# Fitting a minibinder to 3-dehydroquinate dehydratase

The target, 3-dehydroquinate dehydratase: MAHLLLLHGPNLNLLGTREPEVYGRTTLAQIDAALVDRAQAAGHVLHCLQSNAEHVLVERIHAAREDGTAYILINPAAFTHTSVALRDALLGVGLPFVEIHLSNPHAREPFRHHSYLSDKADGVICGFGADSYRLALEAVIARLERDA

The starting 75-residue binder: RRLAERTGEIDLKAVRIHLRLAVEEYPDDDEQALAEIDSHIALAARQLPSFFSPEEAERQVERLREYARELMAAR

The predicted pose of the binder on its target:
Amino acid sequence: MAHLLLLHGPNLNLLGTREPEVYGRTTLAQIDAALVDRAQAAGHVLHCLQSNAEHVLVERIHAAREDGTAYILINPAAFTHTSVALRDALLGVGLPFVEIHLSNPHAREPFRHHSYLSDKADGVICGFGADSYRLALEAVIARLERDA
Amino acid sequence: RRLAERTGEIDLKAVRIHLRLAVEEYPDDDEQALAEIDSHIALAARQLPSFFSPEEAERQVERLREYARELMAAR
Repeated sequence: MAHLLLLHGPNLNLLGTREPEVYGRTTLAQIDAALVDRAQAAGHVLHCLQSNAEHVLVERIHAAREDGTAYILINPAAFTHTSVALRDALLGVGLPFVEIHLSNPHAREPFRHHSYLSDKADGVICGFGADSYRLALEAVIARLERDA
Repeated sequence: RRLAERTGEIDLKAVRIHLRLAVEEYPDDDEQALAEIDSHIALAARQLPSFFSPEEAERQVERLREYARELMAAR
């Protein structure tokens, strides 16, 4: 049994209601519930937090150092392209993490092509909408099983 | 049962952190803070029966709601 942490960055609280032709109609609450249920079925625990505030995400990552968190799943949203603070928080706590995106950032504006996280993430899953989260969780579960 | 209770206590600690952060993020928007609280408690309620009896899980959910009310009252 492992404790997993899922972090969602800015504006993901609008998912399912904003631009459904781009992001789909699945809400963030539905994503969280499905992943919590899937982690539980695999014998793990998943905690989910969304914030638009960079310092909230940083502080939550710091708490993960001491609360038994074994793996972080993070969709950093816009902070992917701007946040050295998130990068340094993730590296500073020394926990493994996977980077998640709903869309494919490489198919979007040039300023989305660079990530401050991806060179240190165990993997990056992008471009599958809500399924990016599901696939990332499956990858994490599989790694936890191999490492056990 | 001891292992499950320890895991449940770690889980509840994480939920309390998330409740505090949600309340702090929306200091001037009670409606949004309460919506975030409800979301976090709903997720916790899905996992608590893995560690607690149905009756104890319900008591823990109520304790989380009491904690959230204290957080809201303190701002």

The site centers on a target strand, V45 to S51. Beside it lie a helix bearing D32 to Q40 and another bearing V56 to E66, followed by a loop with D67. The binder lays its helices 1 and 2 across this surface. All structures and binding outcomes here are computational estimates, and none has been measured. Each round mutates the best design so far, called the reference.

## The two ends of the strand

Is it true that E25D with H40Q would leave binding unaffected? Binder E25 hydrogen-bonds to target S51 and the N52 backbone, while binder H40 rests on target L49.

No, binding is predicted to drop. D25 keeps only the S51 bond, and binder Q40 trades L49 for a bond to the target's C48 backbone. Shorter reach or the lost ring could be responsible.

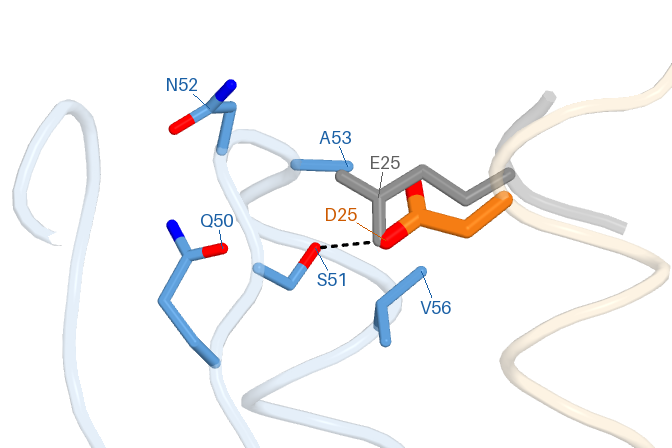
E25D near target S51 and N52, with the old side chain gray, the new one orange and target residues blue. Only one of the repeated predictions is pictured each time, with dashes for its possible hydrogen bonds; the text goes by what most predictions agree on, which may be fewer bonds.

Is V15L worth making, given that binder V15 only grazes target H47?

Not for binding, as essentially no change is expected. Leucine reaches H47 more fully, but this extra contact apparently adds little, and V15 stays.

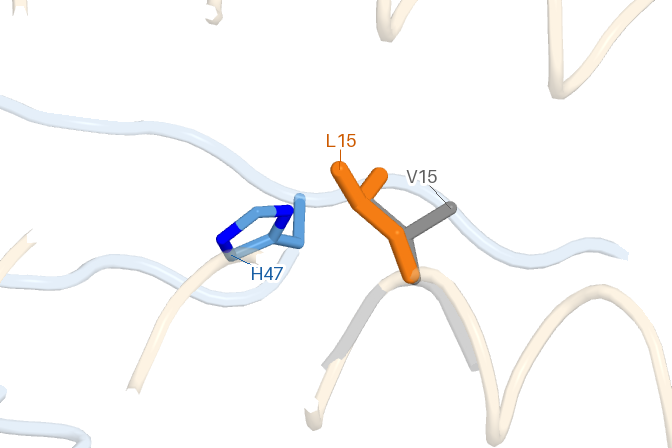
V15L beside target H47.

What is the net effect of E25I with F51M? Binder E25 bonds to the target's S51 and N52, and binder F51 lies against target M1 and V45.

A large loss in binding is predicted. The variant has no reliable modelled placement, so its contacts cannot be read. Isoleucine cannot make glutamate's hydrogen bonds and methionine lacks the flat ring, but their effects cannot be separated.

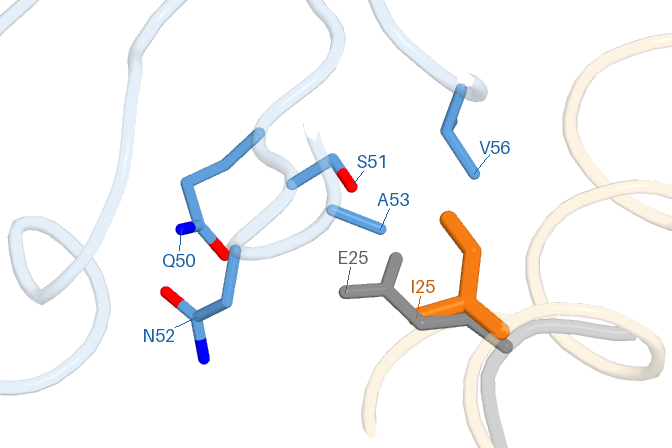
E25I near target S51, N52 and V56, with the variant overlaid on the reference's pose.

## Around target H47, Q50 and R60

Would A14H with E24K leave binding unaffected? Binder A14 touches target H47, and binder E24 has no lasting target contact.

No, predicted binding rises, and this pair becomes the reference. H14 still meets H47, and now hydrogen-bonds to target R60 and the D67 backbone. K24 forms a salt bridge with target E59, while binder K13 and I17 also gain contacts. Filling space and matching charge may both help, though neither mutation is tested alone.

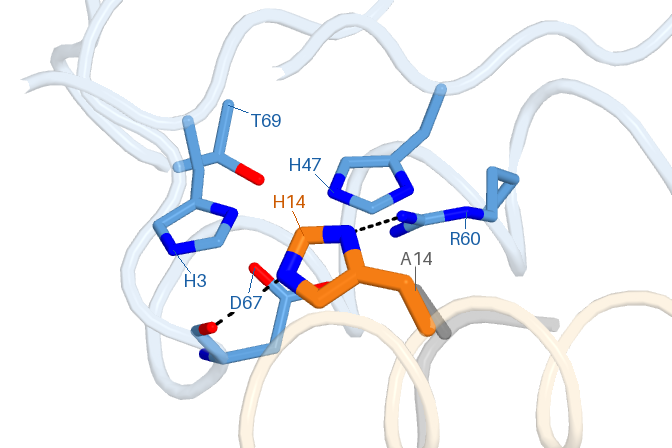
A14H among target H47, R60 and D67.

Binder E36 makes no consistent contact with the target. Is E36R worth a try?

Probably, yes: a gain in binding is predicted, and R36 is carried forward. It hydrogen-bonds to target Q50, likely because arginine is long and can donate hydrogen bonds where glutamate only accepts them.

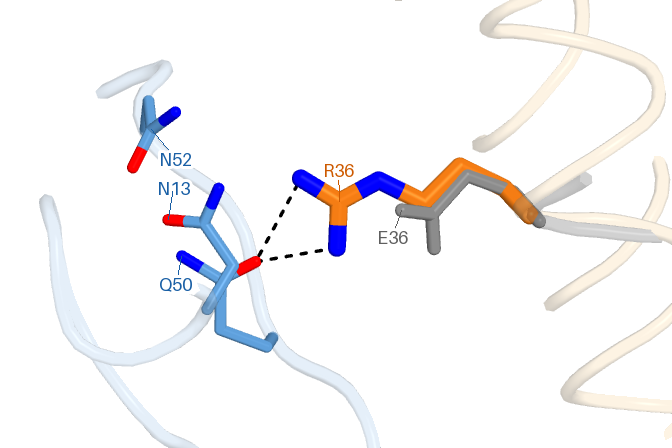
E36R near target N13, Q50 and N52.

What is the net effect of H14Q with H18D? Binder H14 spans target H47, R60 and D67. Binder H18 lies along target H47 to L49 and bonds to the C48 backbone and R60.

The prediction is a net loss, so both histidines stay. Q14 retains H47 and D67 but loses R60. D18 keeps L49 and forms a salt bridge with R60, yet loses H47 and C48. Either mutation could account for the decline.

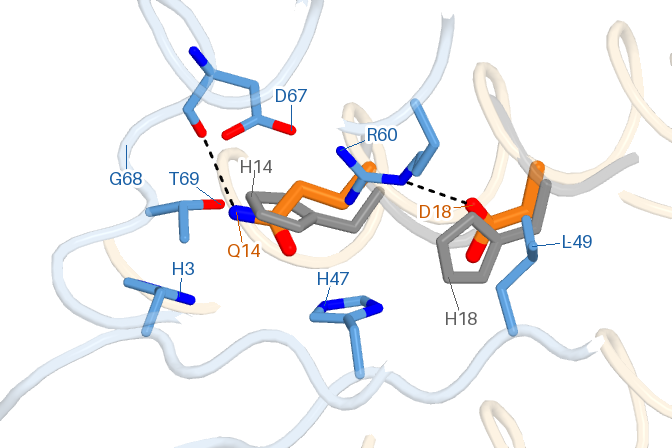
H14Q and H18D near target H47, L49, R60 and D67.

Is it true that H18D alone, replacing the ring that links the target's strand to R60, would leave binding unaffected?

No, modelled binding drops. D18 again pairs with target R60 and releases H47 and C48. The salt bridge apparently cannot repay the lost ring contacts and backbone bond. This mutation could explain the previous round's loss, leaving H14Q unresolved.

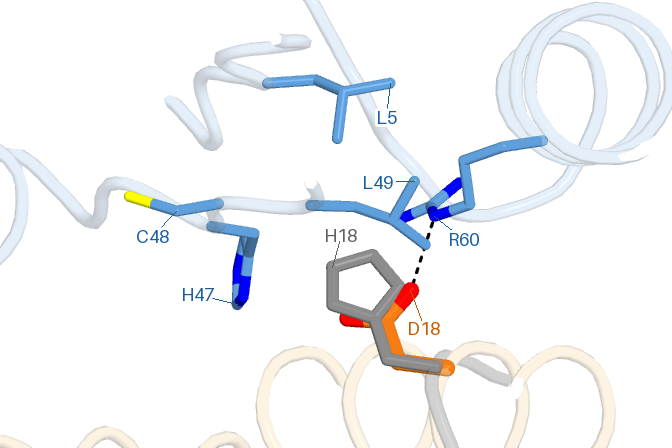
H18D beside target H47, C48, L49 and R60.

Binder D11 touches target H47 and hydrogen-bonds to it. Is D11T worthwhile?

Probably so, since binding is predicted to improve, and T11 joins the reference. It touches H47 without the hydrogen bond, so the contacts do not explain the gain. Perhaps a neutral side chain costs less to withdraw from water than a carboxylate.

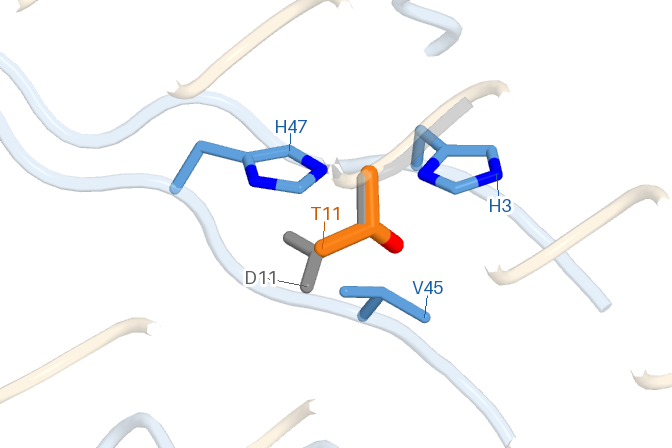
D11T near target H3, V45 and H47.

## Around target V36 and V56

What is the net effect of Q47S? Binder Q47 leans on target V36 and bonds to the L46 backbone.

No net effect is predicted, and Q47 stays. Serine loses the bond and merely brushes target V36 and Q40, suggesting that glutamine's contacts contribute little.

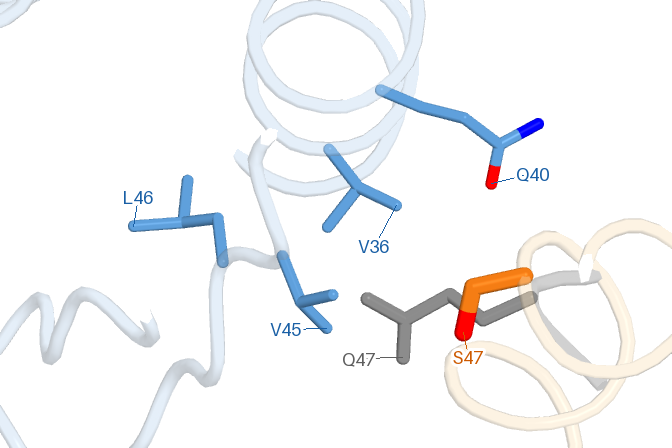
Q47S near target V36, Q40 and L46.

Would L43M leave binding unaffected, when binder L43 sits against target D32, V36 and C48?

Yes, essentially, according to the prediction, so L43 remains. Methionine keeps D32 and V36 while losing C48. A flexible hydrophobic side chain of similar size seems an adequate substitute.

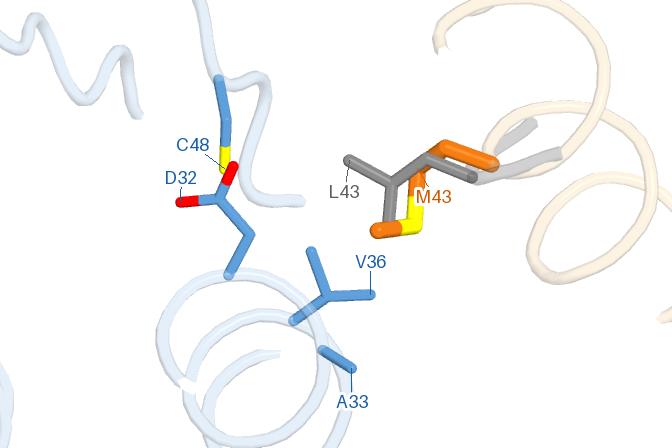
L43M among target D32, V36 and C48.

Is E25G worth making? In the current reference, binder E25 bonds to target S51 and touches A53 and V56.

Probably not; binding is predicted to fall. Glycine loses the bond and scarcely reaches V56. This single mutation suggests that the glutamate side chain matters, although glycine may also loosen the helix.

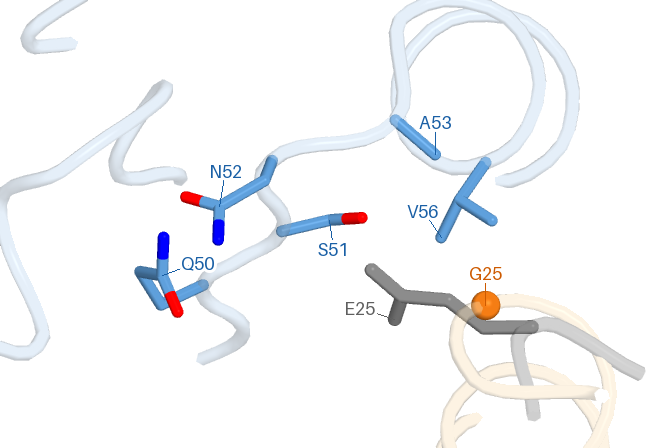
E25G near target S51, A53 and V56.

What is the net effect of H14D with L43R? Binder H14 engages target H47, R60 and D67, and binder L43 covers target D32, V36 and C48.

Predicted binding falls sharply, and the binder adopts a different pose. D14 now meets target T27 and A29, while R43 meets target N13 and Q50. An acid near target D67, or a charge on the V36 patch, may disfavor the original arrangement.

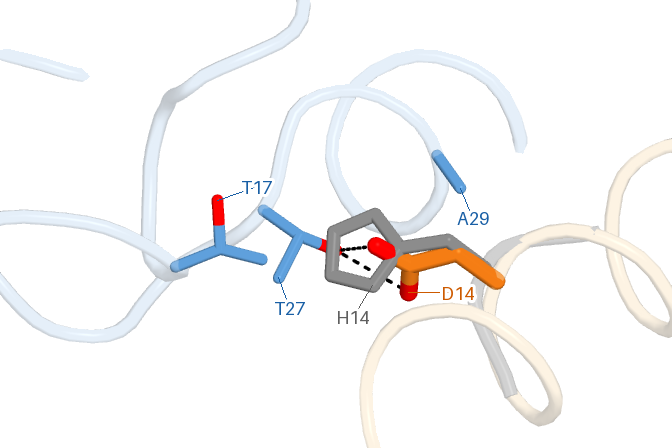
H14D near target T17, T27 and A29, with the reference binder overlaid on the variant's pose.

Is it true that L21M with Q47D would leave binding unaffected? Binder L21 rests on target V56 and R60, while binder Q47 contacts target V36 and the L46 backbone.

No, a drop is predicted. M21 adds target L49 and E59 to its contacts, but D47 loses the backbone bond, and binder L43 slips off target V36 and C48. Since serine is tolerated at position 47, the lost bond is an unlikely explanation. Aspartate's charge or the methionine may be the cause.

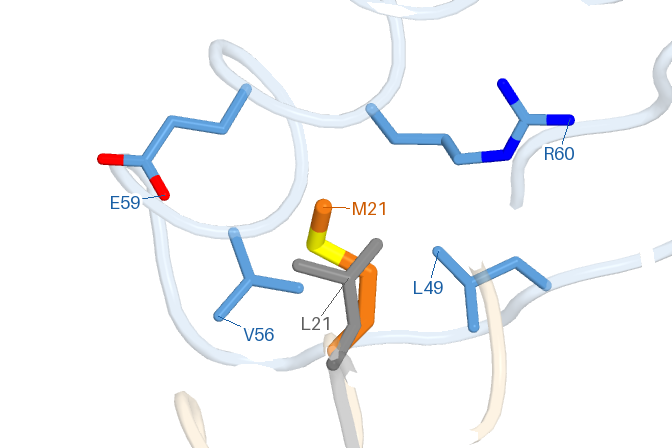
L21M among target L49, V56, E59 and R60.

## Along helix 1 and its neighbors

Binder I10 lies against target H3. Is there anything to gain from I10T?

No change in binding is expected, and I10 stays. Threonine keeps the H3 contact, so this edge of the site seems not to require a fully hydrophobic residue.

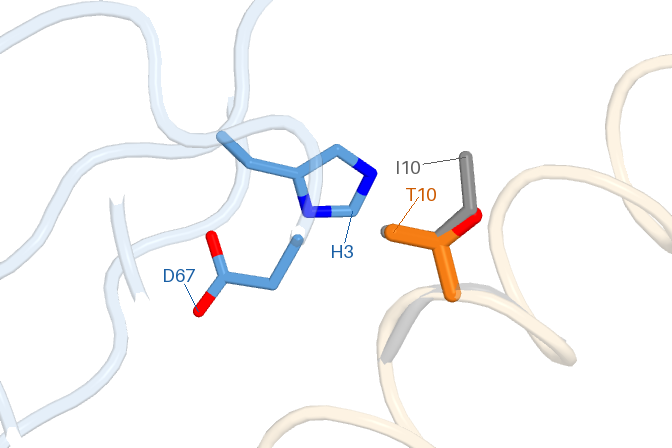
I10T near target H3 and D67.

What is the net effect of I17E, given that binder I17 nestles against target R60, A63 and D67?

A large net loss is predicted. E17 retains only A63 and forms no salt bridge with R60. The likely costs are lost hydrophobic contact and a negative charge brought near target D67.

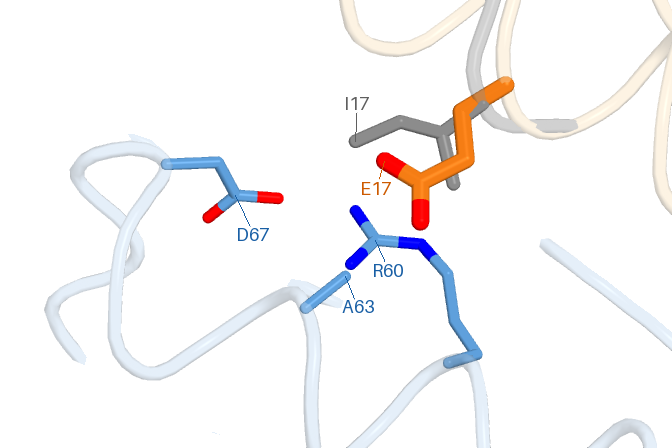
I17E among target R60, A63 and D67.

Would K13N leave binding unaffected? Binder K13 bonds to the target's E66 backbone and touches D67.

Yes, predicted binding is essentially unchanged, and K13 is kept. Asparagine loses the bond and only skims D67, which suggests that these peripheral contacts are dispensable.

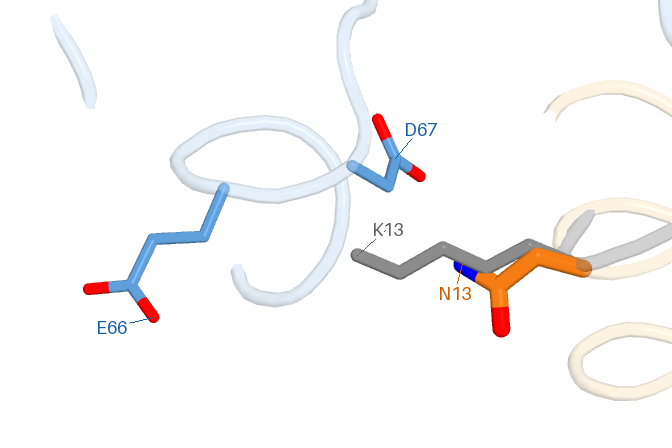
K13N beside target E66 and D67.

Is E25L with L43I worth trying? Binder E25 contacts target S51, A53 and V56, and binder L43 contacts target D32, V36 and C48.

Probably not, as weaker binding is predicted. L25 keeps only V56, and I43 hardly reaches V36. Losing the S51 bond may hurt, as may isoleucine's branching close to the backbone, but the round cannot apportion the loss.

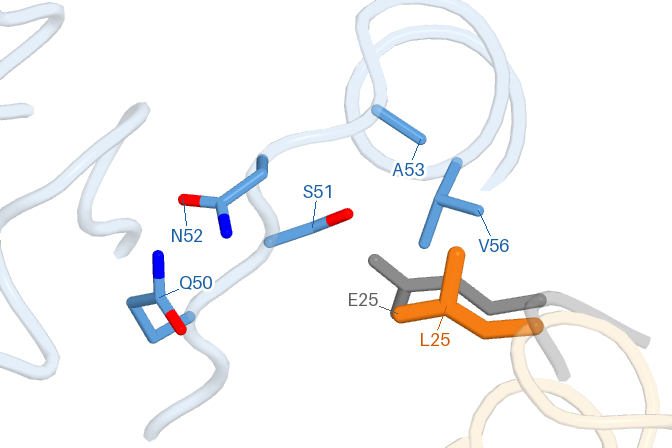
E25L near target S51, A53 and V56.

What is the net effect of L21I with R36Y? Binder L21 lies on target V56 and R60, and binder R36 bonds to target Q50.

A net loss in binding is predicted. I21 exchanges R60 for target L49, and Y36 bonds to the Q50 backbone instead. Binder I17 also loses target A63 and D67, so a shift of helix 1 may contribute, though neither mutation is isolated.

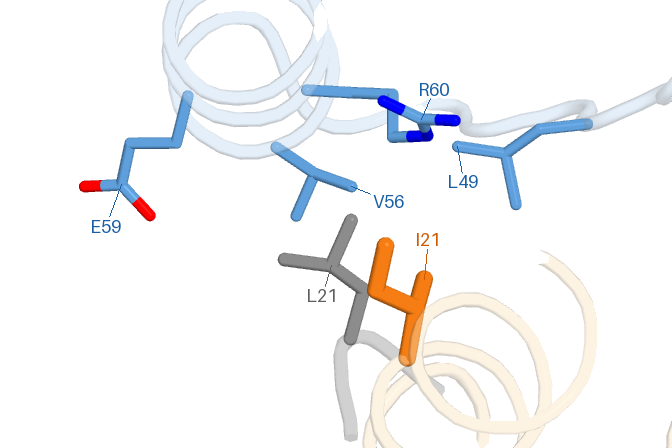
L21I among target L49, V56, E59 and R60.

## What the target wants

The best design carries D11T, A14H, E24K and E36R. It is predicted to bind far better than the start, with a confidently modelled interface.

Its sequence: RRLAERTGEITLKHVRIHLRLAVKEYPDDDEQALARIDSHIALAARQLPSFFSPEEAERQVERLREYARELMAAR

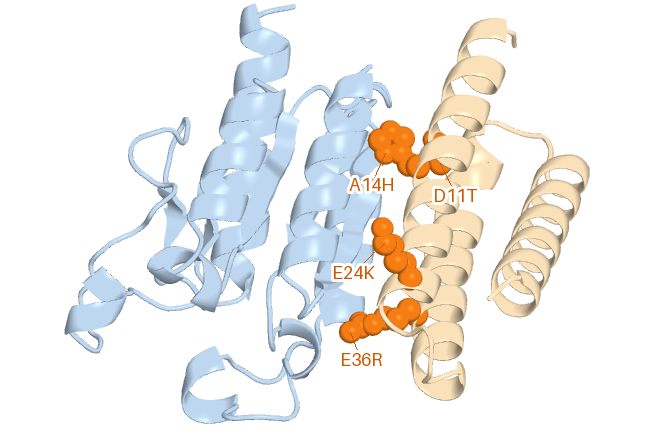
The final complex, with the target pale blue, the binder pale orange and side chains that differ from the start as orange spheres.

The predictions favor a core on binder helix 1, with hydrophobic I17 against target R60 and A63, and H18 linking the target's strand to R60. Binder E25 supplies a long polar side chain for target S51, and every variant replacing it fares worse. Neutral T11 is preferred to aspartate beside target H47, and R36 to glutamate near target Q50. Binder H14, reaching target R60 and D67, and K24, opposite target E59, are supported as a pair.

On the hydrophobic patches, binder position 43 accepts leucine or methionine against target V36. Leucine remains the choice at binder position 21, over target V56, though its alternatives appear only in double mutants. Binder positions 10, 13, 15 and 47 tolerate the neutral substitutions tried singly.

The predictions disfavor acids at binder positions 17 and 18, despite the nearby target R60, and the loss of the side chain at 25. With less certainty, they also argue against an acid at 14 or 47 and arginine at 43.